The starting design was a 63-residue minibinder set against the PTS sugar transporter subunit IIA of Lacrimispora sp.

Target: MRIEEIFMKEGGFVKLKGNTKGEILEQMTQALYNGGCIQDKDAFMEALYVRELEGTTSVGEEIAIPHGISDTVKKTAFVYGYHEEGIFYDAGDDQKTKYFFGLAIPSDRSGQIELLSELARKIMQPEFKARLENVTSAEDFLKVL

Starting design: MSKKEKRQVRLLLKRLILIVKLGVIQGGEPKEDVFAEARKMMKEFGVSKKTQKKMMKILREQV

Computed backbone of the complex, before any changes:
């Protein structure tokens, strides 16, 4: 599975606003809904919160990978959100999170391990993170992948 | 290990924890398949065998 093929090419970049986990997750869910990847925003928000309650999705370097498994997901997809100022994403955080990869996973879980593994390989590359700082559109993001 | 290498191992571990929890707990995939992917990534990033054993202990505790 190639991550450039599962990225939501139309509307998959979100310039994030707000300062709470809920606001971040709602904006990413709205983008997935607008792109037709999910049909029920409330169901997907619930899946995201169920996962977040299990433990952090922050992975260091100001990056978080919120994700949800839900019947409302038509196919595996992800969106990229950028928060210019950064937020303290988890309670008690002392470092801000600026780069958000929101993953939507169907209930048959098709491709979920491969998606997260490929994304993890990308973010381990220092040059990838450096290029992310110049992304201002979905088109820009696709060029970085 | 250098400070840079220790940081890289710590970051990889954080990311592997997400993979293992997704695959085993949420996905119901066989533990051996998910752990094999984790070991493959550790080798790809040049993690020593000694450190791989430590990381695998931590990953097994997550599930």
């Amino acid at each position: 599975m190639r991550i450039e093929e599962i990225f939501m090419k139309e509307g998959g970049f979100v310039k994030l606003k707000g300062n709470t986990k809920g606001e971040i997750l709602e904006q990413m869910t709205q983008a997935l809904y607008n792109g037709g990847c999910i049909q029920d925003k409330d169901a997907f928000m619930e899946a995201l919160y169920v996962r977040e309650l299990e433990g952090t999705t922050s992975v260091g370097e100001e990056i978080a990978i919120p994700h949800g498994i839900s019947d409302t997901v038509k196919k595996t997809a992800f969106v990229y959100g950028y928060h210019e100022e950064g937020i303290f994403y988890d309670a008690g955080d002392d470092q801000k999170t600026k780069y958000f990869f929101g993953l939507a996973i169907p209930s048959d879980r098709s491709g979920q391990i491969e998606l997260l593994s490929e994304l993890a390989r990308k973010i381990m590359q220092p040059e990838f993170k450096a290029r992310l700082e110049n992304v201002t559109s979905a088109e820009d993001f696709l060029k970085v992948l | 290990m250098s400070k840079k290498e220790k940081r890289q191992v710590r970051l990889l571990l954080k990311r592997l924890i997400l993979i293992v929890k997704l695959g085993v707990i949420q996905g119901g995939e066989p533990k051996e398949d998910v752990f094999a992917e984790a070991r493959k990534m550790m080798k790809e990033f040049g993690v020593s065998k000694k450190t791989q054993k430590k990381m695998m202990k931590i990953l097994r505790e997550q599930v």

The binder's first helix lay across a largely hydrophobic surface, running from target Val59 and Met124 past Ile65 and His67 to Ile69 and Leu116. Its second helix rested on target Ile113, Ser117 and Arg121. Salt bridges joined binder Arg7 and Arg15 to target Glu61, and binder Glu37 and Glu44 to target Arg121.

All structures and outcomes here were computed, and no affinity was measured. Each mutant was built from, and compared with, the best design so far, called the template.

## Mutant 1: position 44

The substitution p.Glu44Gln was strongly disfavored by the calculation. Binder Glu44 had formed a salt bridge with target Arg121, whereas the mutant could not be placed reliably on the target. Glutamine keeps the size but drops the charge, so the charge probably mattered.

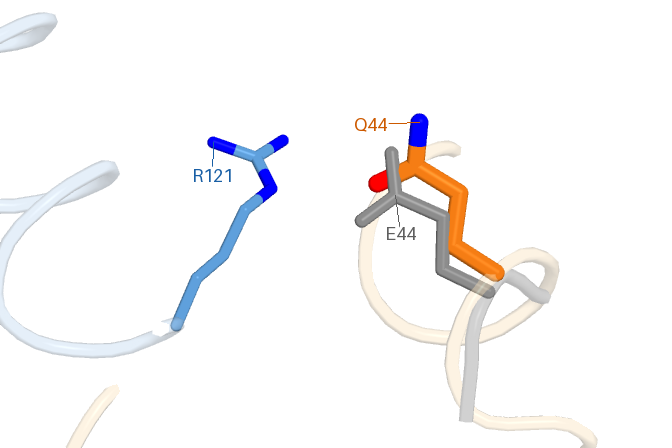
The p.Glu44Gln mutant laid onto the template's pose, with the old side chain in gray, the new one in orange and target Arg121 in blue. These views use one predicted model apiece and draw its polar contacts as dashes; the text goes by what most predictions agree on, which may be fewer bonds.

## Mutant 2: position 18

With p.Leu18Val, the mutant outperformed the starting design in silico and became the template. Leucine had touched target Thr57, Val59, Ile65 and His67; valine kept only Val59 and Ile65. Binder Lys21 gained a hydrogen bond to the target's Glu54 backbone, and binder Val34 reached target Ile113. A shorter side chain may have let the helix settle better.

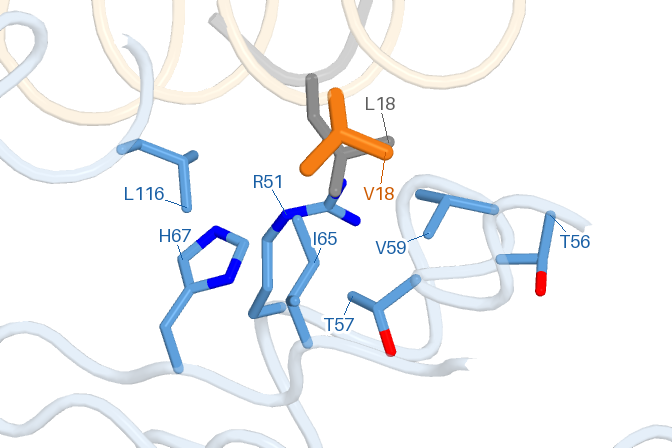
Close-up of p.Leu18Val with target Thr57, Val59, Ile65 and His67.

## Mutant 3: position 26

Introducing p.Gln26Arg was predicted to weaken binding. Binder Gln26 had rested against target Arg51, while arginine instead formed a salt bridge with target Glu54. Placing another positive charge near Arg51 may have cost more than that pairing returned.

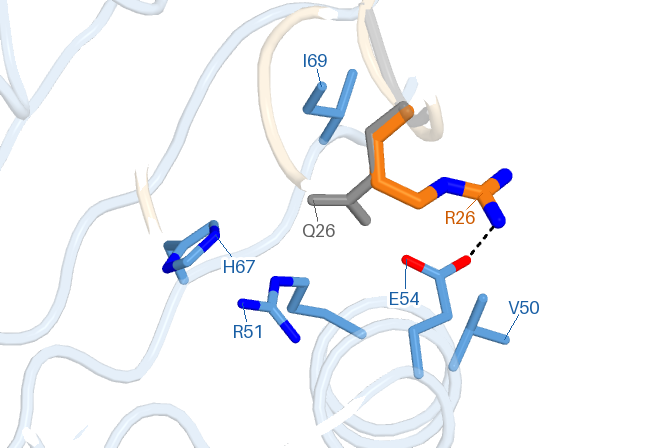
Close-up of p.Gln26Arg with target Arg51 and Glu54.

## Mutant 4: position 19

The p.Ile19His mutant underperformed badly in silico. Binder Ile19 had packed against target Ile113, Leu116 and Ser117, and with histidine no dependable binding mode emerged. A polar ring was presumably a poor match for this mostly nonpolar helix face.

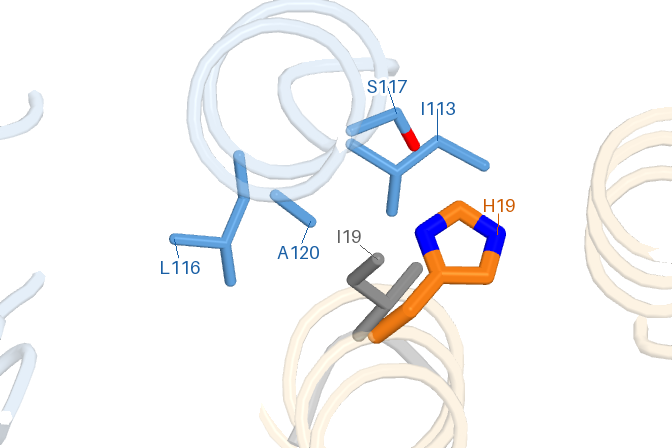
The p.Ile19His mutant laid onto the template's pose, with target Ile113, Leu116, Ser117 and Ala120.

## Mutant 5: positions 12 and 21

Together, p.Leu12Phe and p.Lys21Met were predicted to impair binding severely. Binder Leu12 had touched target Met124, and binder Lys21 had hydrogen-bonded to the target's Glu54 backbone. The mutant's placement was too uncertain to interpret. Crowding by the ring or loss of the lysine's amine could each have been responsible.

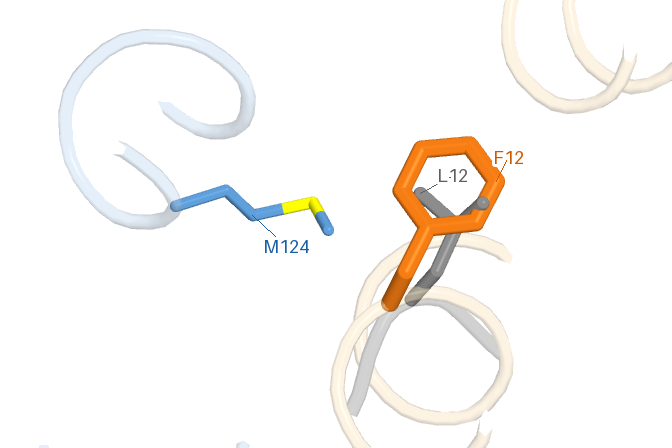
Close-up of p.Leu12Phe with target Met124.

## Mutant 6: position 15

The calculation favored p.Arg15Leu, which was carried forward. Arginine had formed a salt bridge with target Glu61 and hydrogen bonds to the target backbone at Val59, Gly60 and Ile123. Leucine gave these up, kept the packing on target Val59, Ile123 and Met124, and added Ala120. Binder Gln8 also gained a hydrogen bond to the target's Met124 backbone. This nonpolar patch apparently suited leucine better than a charge that had to shed water.

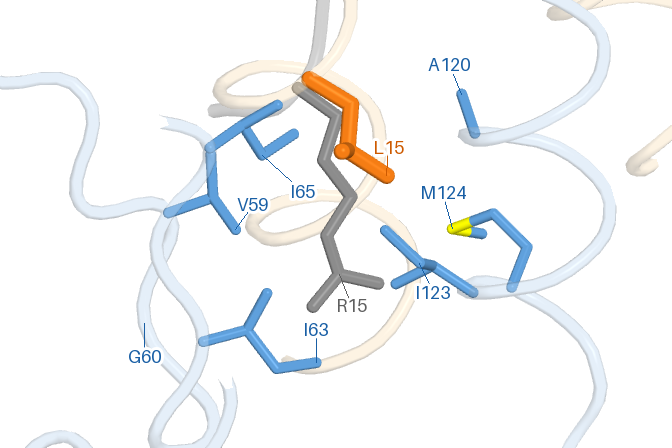
Close-up of p.Arg15Leu with target Val59, Gly60, Ala120, Ile123 and Met124.

## Mutant 7: position 25

Next, p.Ile25Tyr was predicted to strengthen binding and entered the template. Isoleucine had touched only target Glu54, whereas tyrosine also reached target Ile69. The longer aromatic side chain plausibly helped by covering more surface near the end of the binder's first helix.

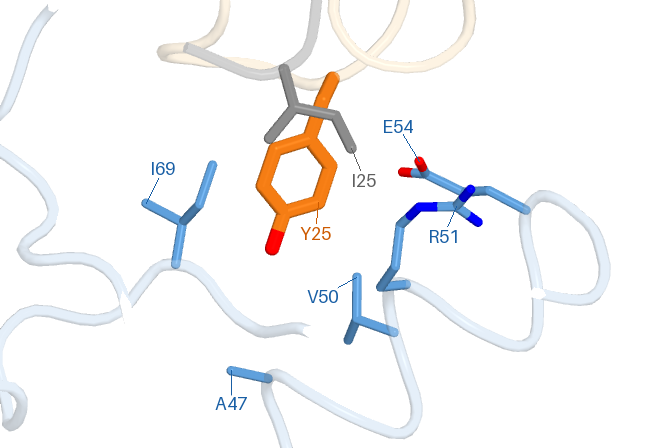
Close-up of p.Ile25Tyr with target Glu54 and Ile69.

## Mutant 8: positions 11 and 22

The mutant combining p.Leu11Trp and p.Leu22His underperformed in silico. Binder Trp11 traded leucine's packing on target Val59 for a hydrogen bond to its backbone and reached target Ile63. Binder His22 kept target Leu116 but exchanged Gln112 and Ile113 for His67 and Ile69. Binder Gln8 lost its hydrogen bond and Leu12 its contact with target Met124, perhaps displaced by the bulky indole, though neither substitution was tested alone.

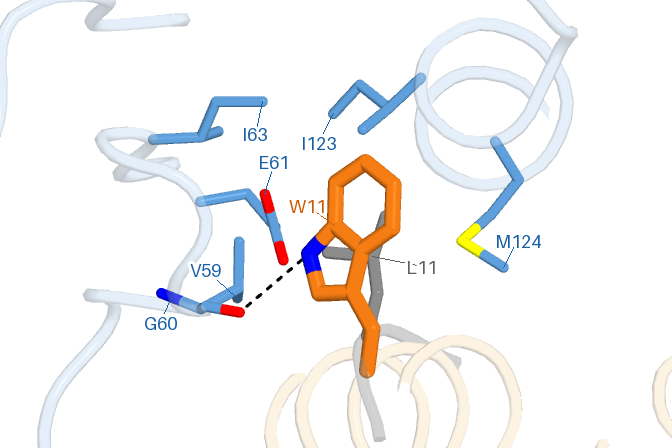
Close-up of p.Leu11Trp with target Val59, Glu61, Ile63, Ile123 and Met124.

## Mutant 9: position 14

The substitution p.Lys14Leu was disfavored by the calculation. Both side chains packed against target Val59, and binder Leu22 even gained contacts with target Ile69 and Ile105, so the contacts did not explain the result. A long, positively charged side chain may simply have suited this position better.

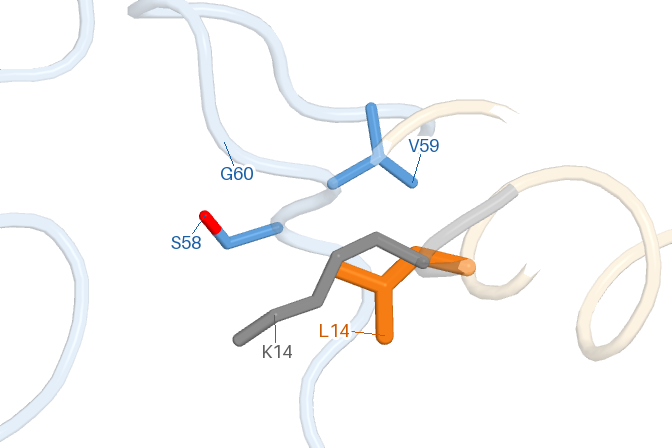
Close-up of p.Lys14Leu with target Ser58, Val59 and Gly60.

## Mutant 10: positions 22 and 30

Pairing p.Leu22Tyr with p.Pro30Ile was predicted to improve binding, and both were kept. Leucine had touched target Gln112, Ile113 and Leu116. Tyrosine left Gln112, added His67, Ile69 and Ile105, and hydrogen-bonded to the target's Ser110 backbone. In the binder's loop, Ile30 met target Gly111, where proline had made no lasting contact. Binder Lys21 also swapped its hydrogen bond to target Glu54 for a salt bridge. Fuller packing by tyrosine was a plausible contributor, but the credit could not be divided.

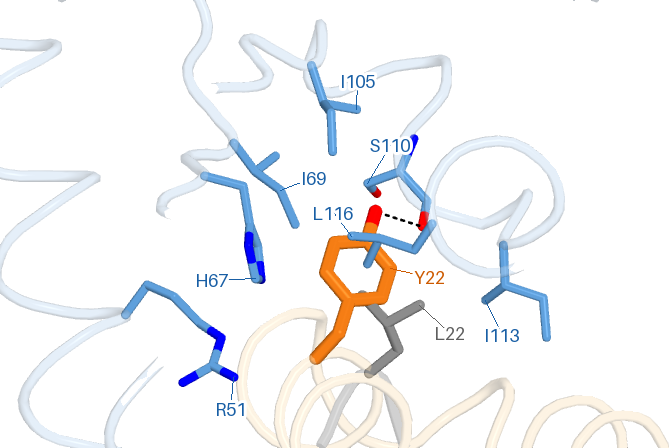
Close-up of p.Leu22Tyr with target His67, Ile69, Ile105, Ser110, Ile113 and Leu116.

## Mutant 11: position 25

The p.Tyr25Gln mutant underperformed in silico. In the current template, binder Tyr25 packed against target Val50, Arg51, Gly68 and Ile69 and hydrogen-bonded to the backbone of target Ala47 and Ile69. Glutamine only grazed target Arg51, Glu54 and Ile69. Although polar, it seemed to lack the reach and flat surface needed there.

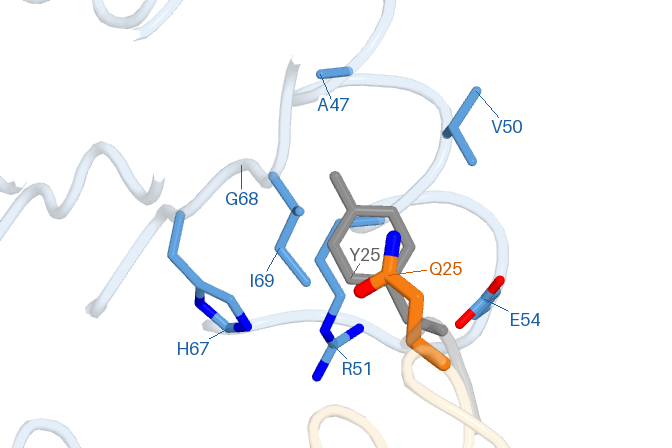
Close-up of p.Tyr25Gln with target Ala47, Val50, Arg51, Glu54, Gly68 and Ile69.

## Mutant 12: position 22

Weaker binding was predicted for p.Tyr22Asn. Asparagine retained target His67 and Leu116 and made hydrogen bonds with target Arg109 and Gln112. It lost tyrosine's packing on target Ile69, Ile105 and Ile113 and its bond to Ser110. The new polar contacts apparently could not repay the lost nonpolar packing.

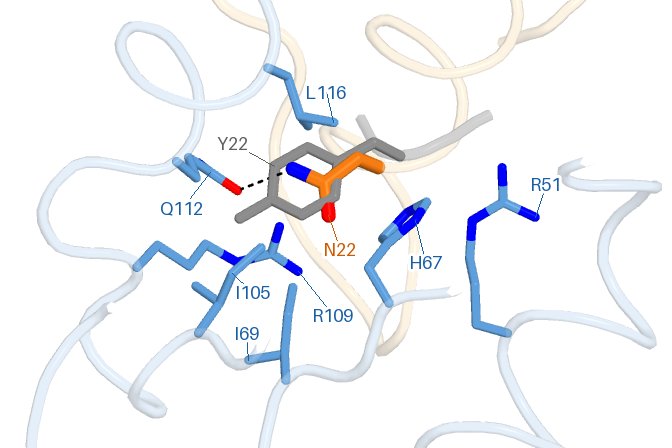
Close-up of p.Tyr22Asn with target His67, Ile69, Ile105, Arg109, Gln112 and Leu116.

## Mutant 13: position 25

The calculation disfavored p.Tyr25Phe, which removed only a hydroxyl. The hydrogen bonds to the backbone of target Ala47 and Ile69 disappeared, and the ring left tyrosine's site to lie against target Glu54. Binder Lys21 also lost its salt bridge. This suggested that the hydroxyl held the ring in place.

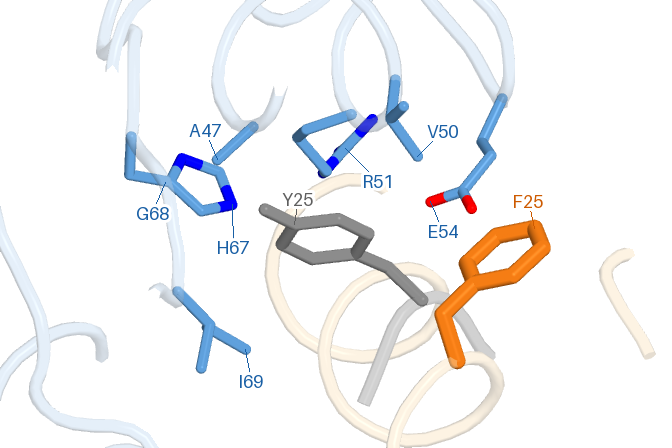
Close-up of p.Tyr25Phe with target Ala47, Val50, Arg51, Glu54, Gly68 and Ile69.

## Mutant 14: position 8

With p.Gln8Lys, predicted binding was essentially unchanged, and the template stayed. Lysine packed against target Met124 as glutamine had, but lacked its hydrogen bond to that residue's backbone. The bond therefore appeared to contribute little.

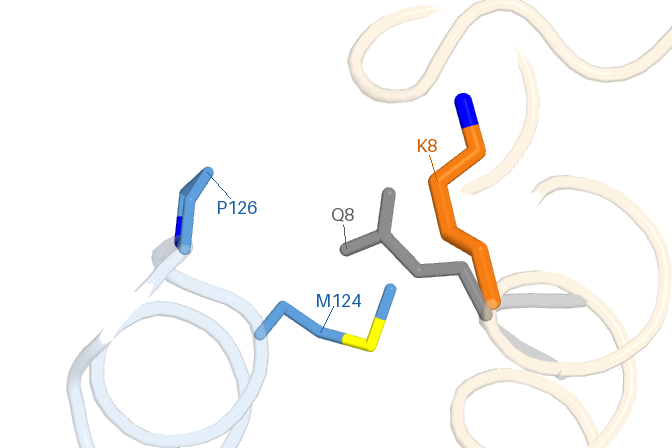
Close-up of p.Gln8Lys with target Met124 and Pro126.

## Mutant 15: position 25

The reversion p.Tyr25Ile was predicted to impair binding. Isoleucine touched only target Arg51 and Glu54, giving up tyrosine's hydrogen bonds and its packing on target Val50, Gly68 and Ile69. Taken with glutamine and phenylalanine, this implied that the site needed both ring and hydroxyl.

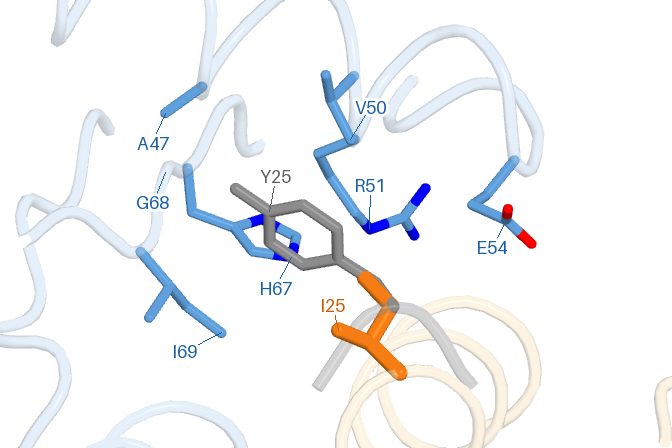
Close-up of p.Tyr25Ile with target Ala47, Val50, Arg51, Glu54, Gly68 and Ile69.

## Mutant 16: position 34

The p.Val34Ile mutant performed on a par with the template in silico and was not kept. Either side chain, on the binder's second helix, packed against target Ile113. The extra carbon found no new partner.

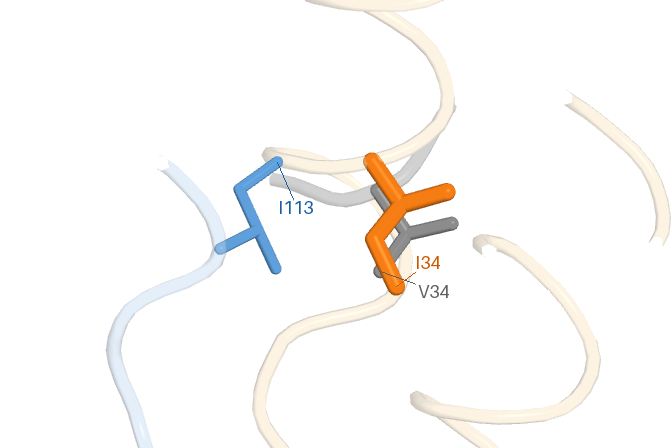
Close-up of p.Val34Ile with target Ile113.

## Mutant 17: position 22

The substitution p.Tyr22Arg was predicted to weaken binding sharply. Arginine abandoned the pocket tyrosine had occupied among target His67, Ile69, Ile105, Ile113 and Leu116. It lay against target Arg51 and formed a salt bridge with target Glu54, while binder Lys21 lost its own. The likely cost was an empty hydrophobic pocket, with one ion pair merely replacing another.

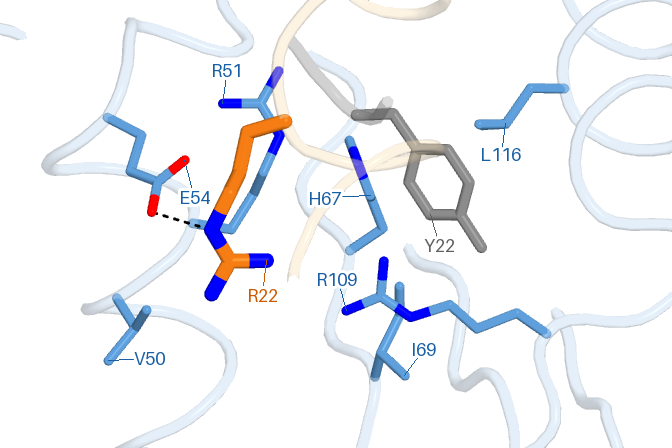
Close-up of p.Tyr22Arg with target Arg51, Glu54, His67, Ile69 and Leu116.

## Mutant 18: position 14

The calculation was indifferent to p.Lys14Arg, so lysine remained. Arginine packed against target Val59 just as lysine had. Since leucine had made the same contact yet fared worse, length or positive charge seemed to be what counted.

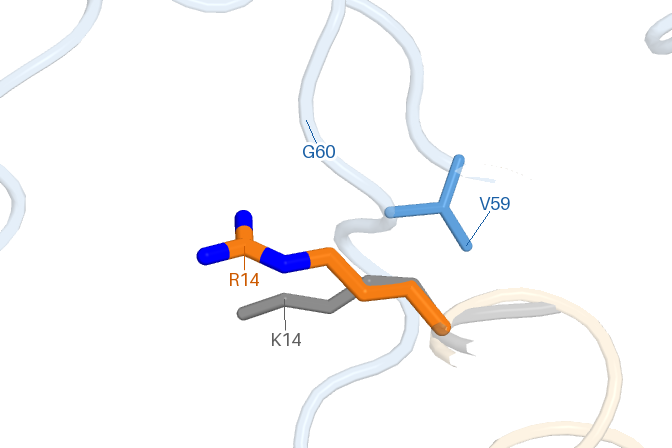
Close-up of p.Lys14Arg with target Val59 and Gly60.

## Mutant 19: position 18

For p.Val18Thr, no appreciable change in binding was predicted, and valine stayed. Threonine kept the packing on target Ile65 and the hydrogen bond from the binder's backbone to target Arg51, but lost contact with target Thr57. The two residues share a compact, branched shape, which appeared to matter more than polarity.

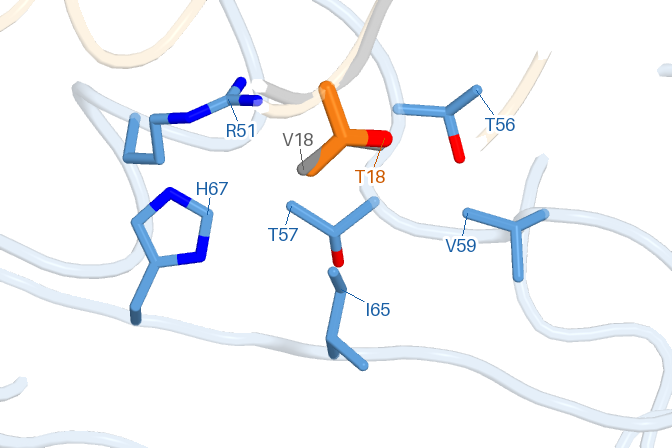
Close-up of p.Val18Thr with target Arg51, Thr57, Val59 and Ile65.

## The final design

The best design overall was mutant 10, carrying p.Arg15Leu, p.Leu18Val, p.Leu22Tyr, p.Ile25Tyr and p.Pro30Ile. It far outperformed the starting design in silico, and its interface was predicted with confidence.

Final design: MSKKEKRQVRLLLKLLIVIVKYGVYQGGEIKEDVFAEARKMMKEFGVSKKTQKKMMKILREQV

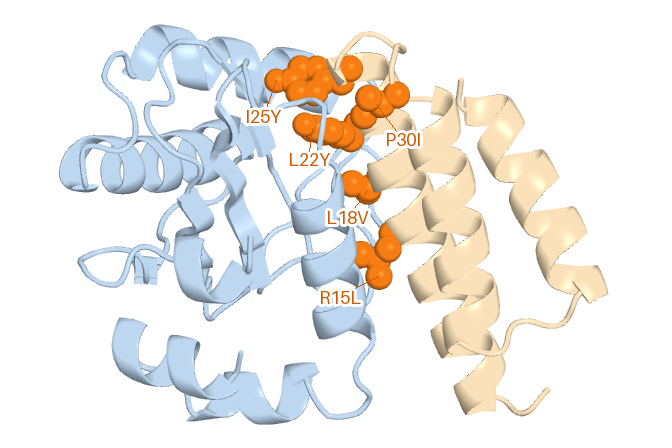
The final complex, with the target in pale blue, the binder in pale orange and the side chains that differ from the start as orange spheres.

## What this target wanted

The predictions favored a binder whose first helix carried most of the interface. They preferred leucine at binder position 15, against target Val59, Ala120, Ile123 and Met124, and a small branched residue at 18, over target Ile65. Isoleucine at 19 covered target Leu116. Tyrosine at 22 filled the pocket by target Ile69, Ile105 and Leu116, and tyrosine at 25 combined ring packing with hydrogen bonds to the target backbone.

Charge was favored around this core: glutamate at binder position 44, opposite target Arg121, and lysine or arginine at 14. Positions 8 and 34 tolerated the substitutions tried, while the separate roles of 11, 12, 21 and 30 remained unresolved.

The calculations argued against histidine at binder position 19, asparagine or arginine at 22, leucine at 14, a neutral amide at 44, and losing either ring or hydroxyl at 25. New salt bridges to target Glu54, from position 22 or 26, did not make up for what those substitutions disturbed.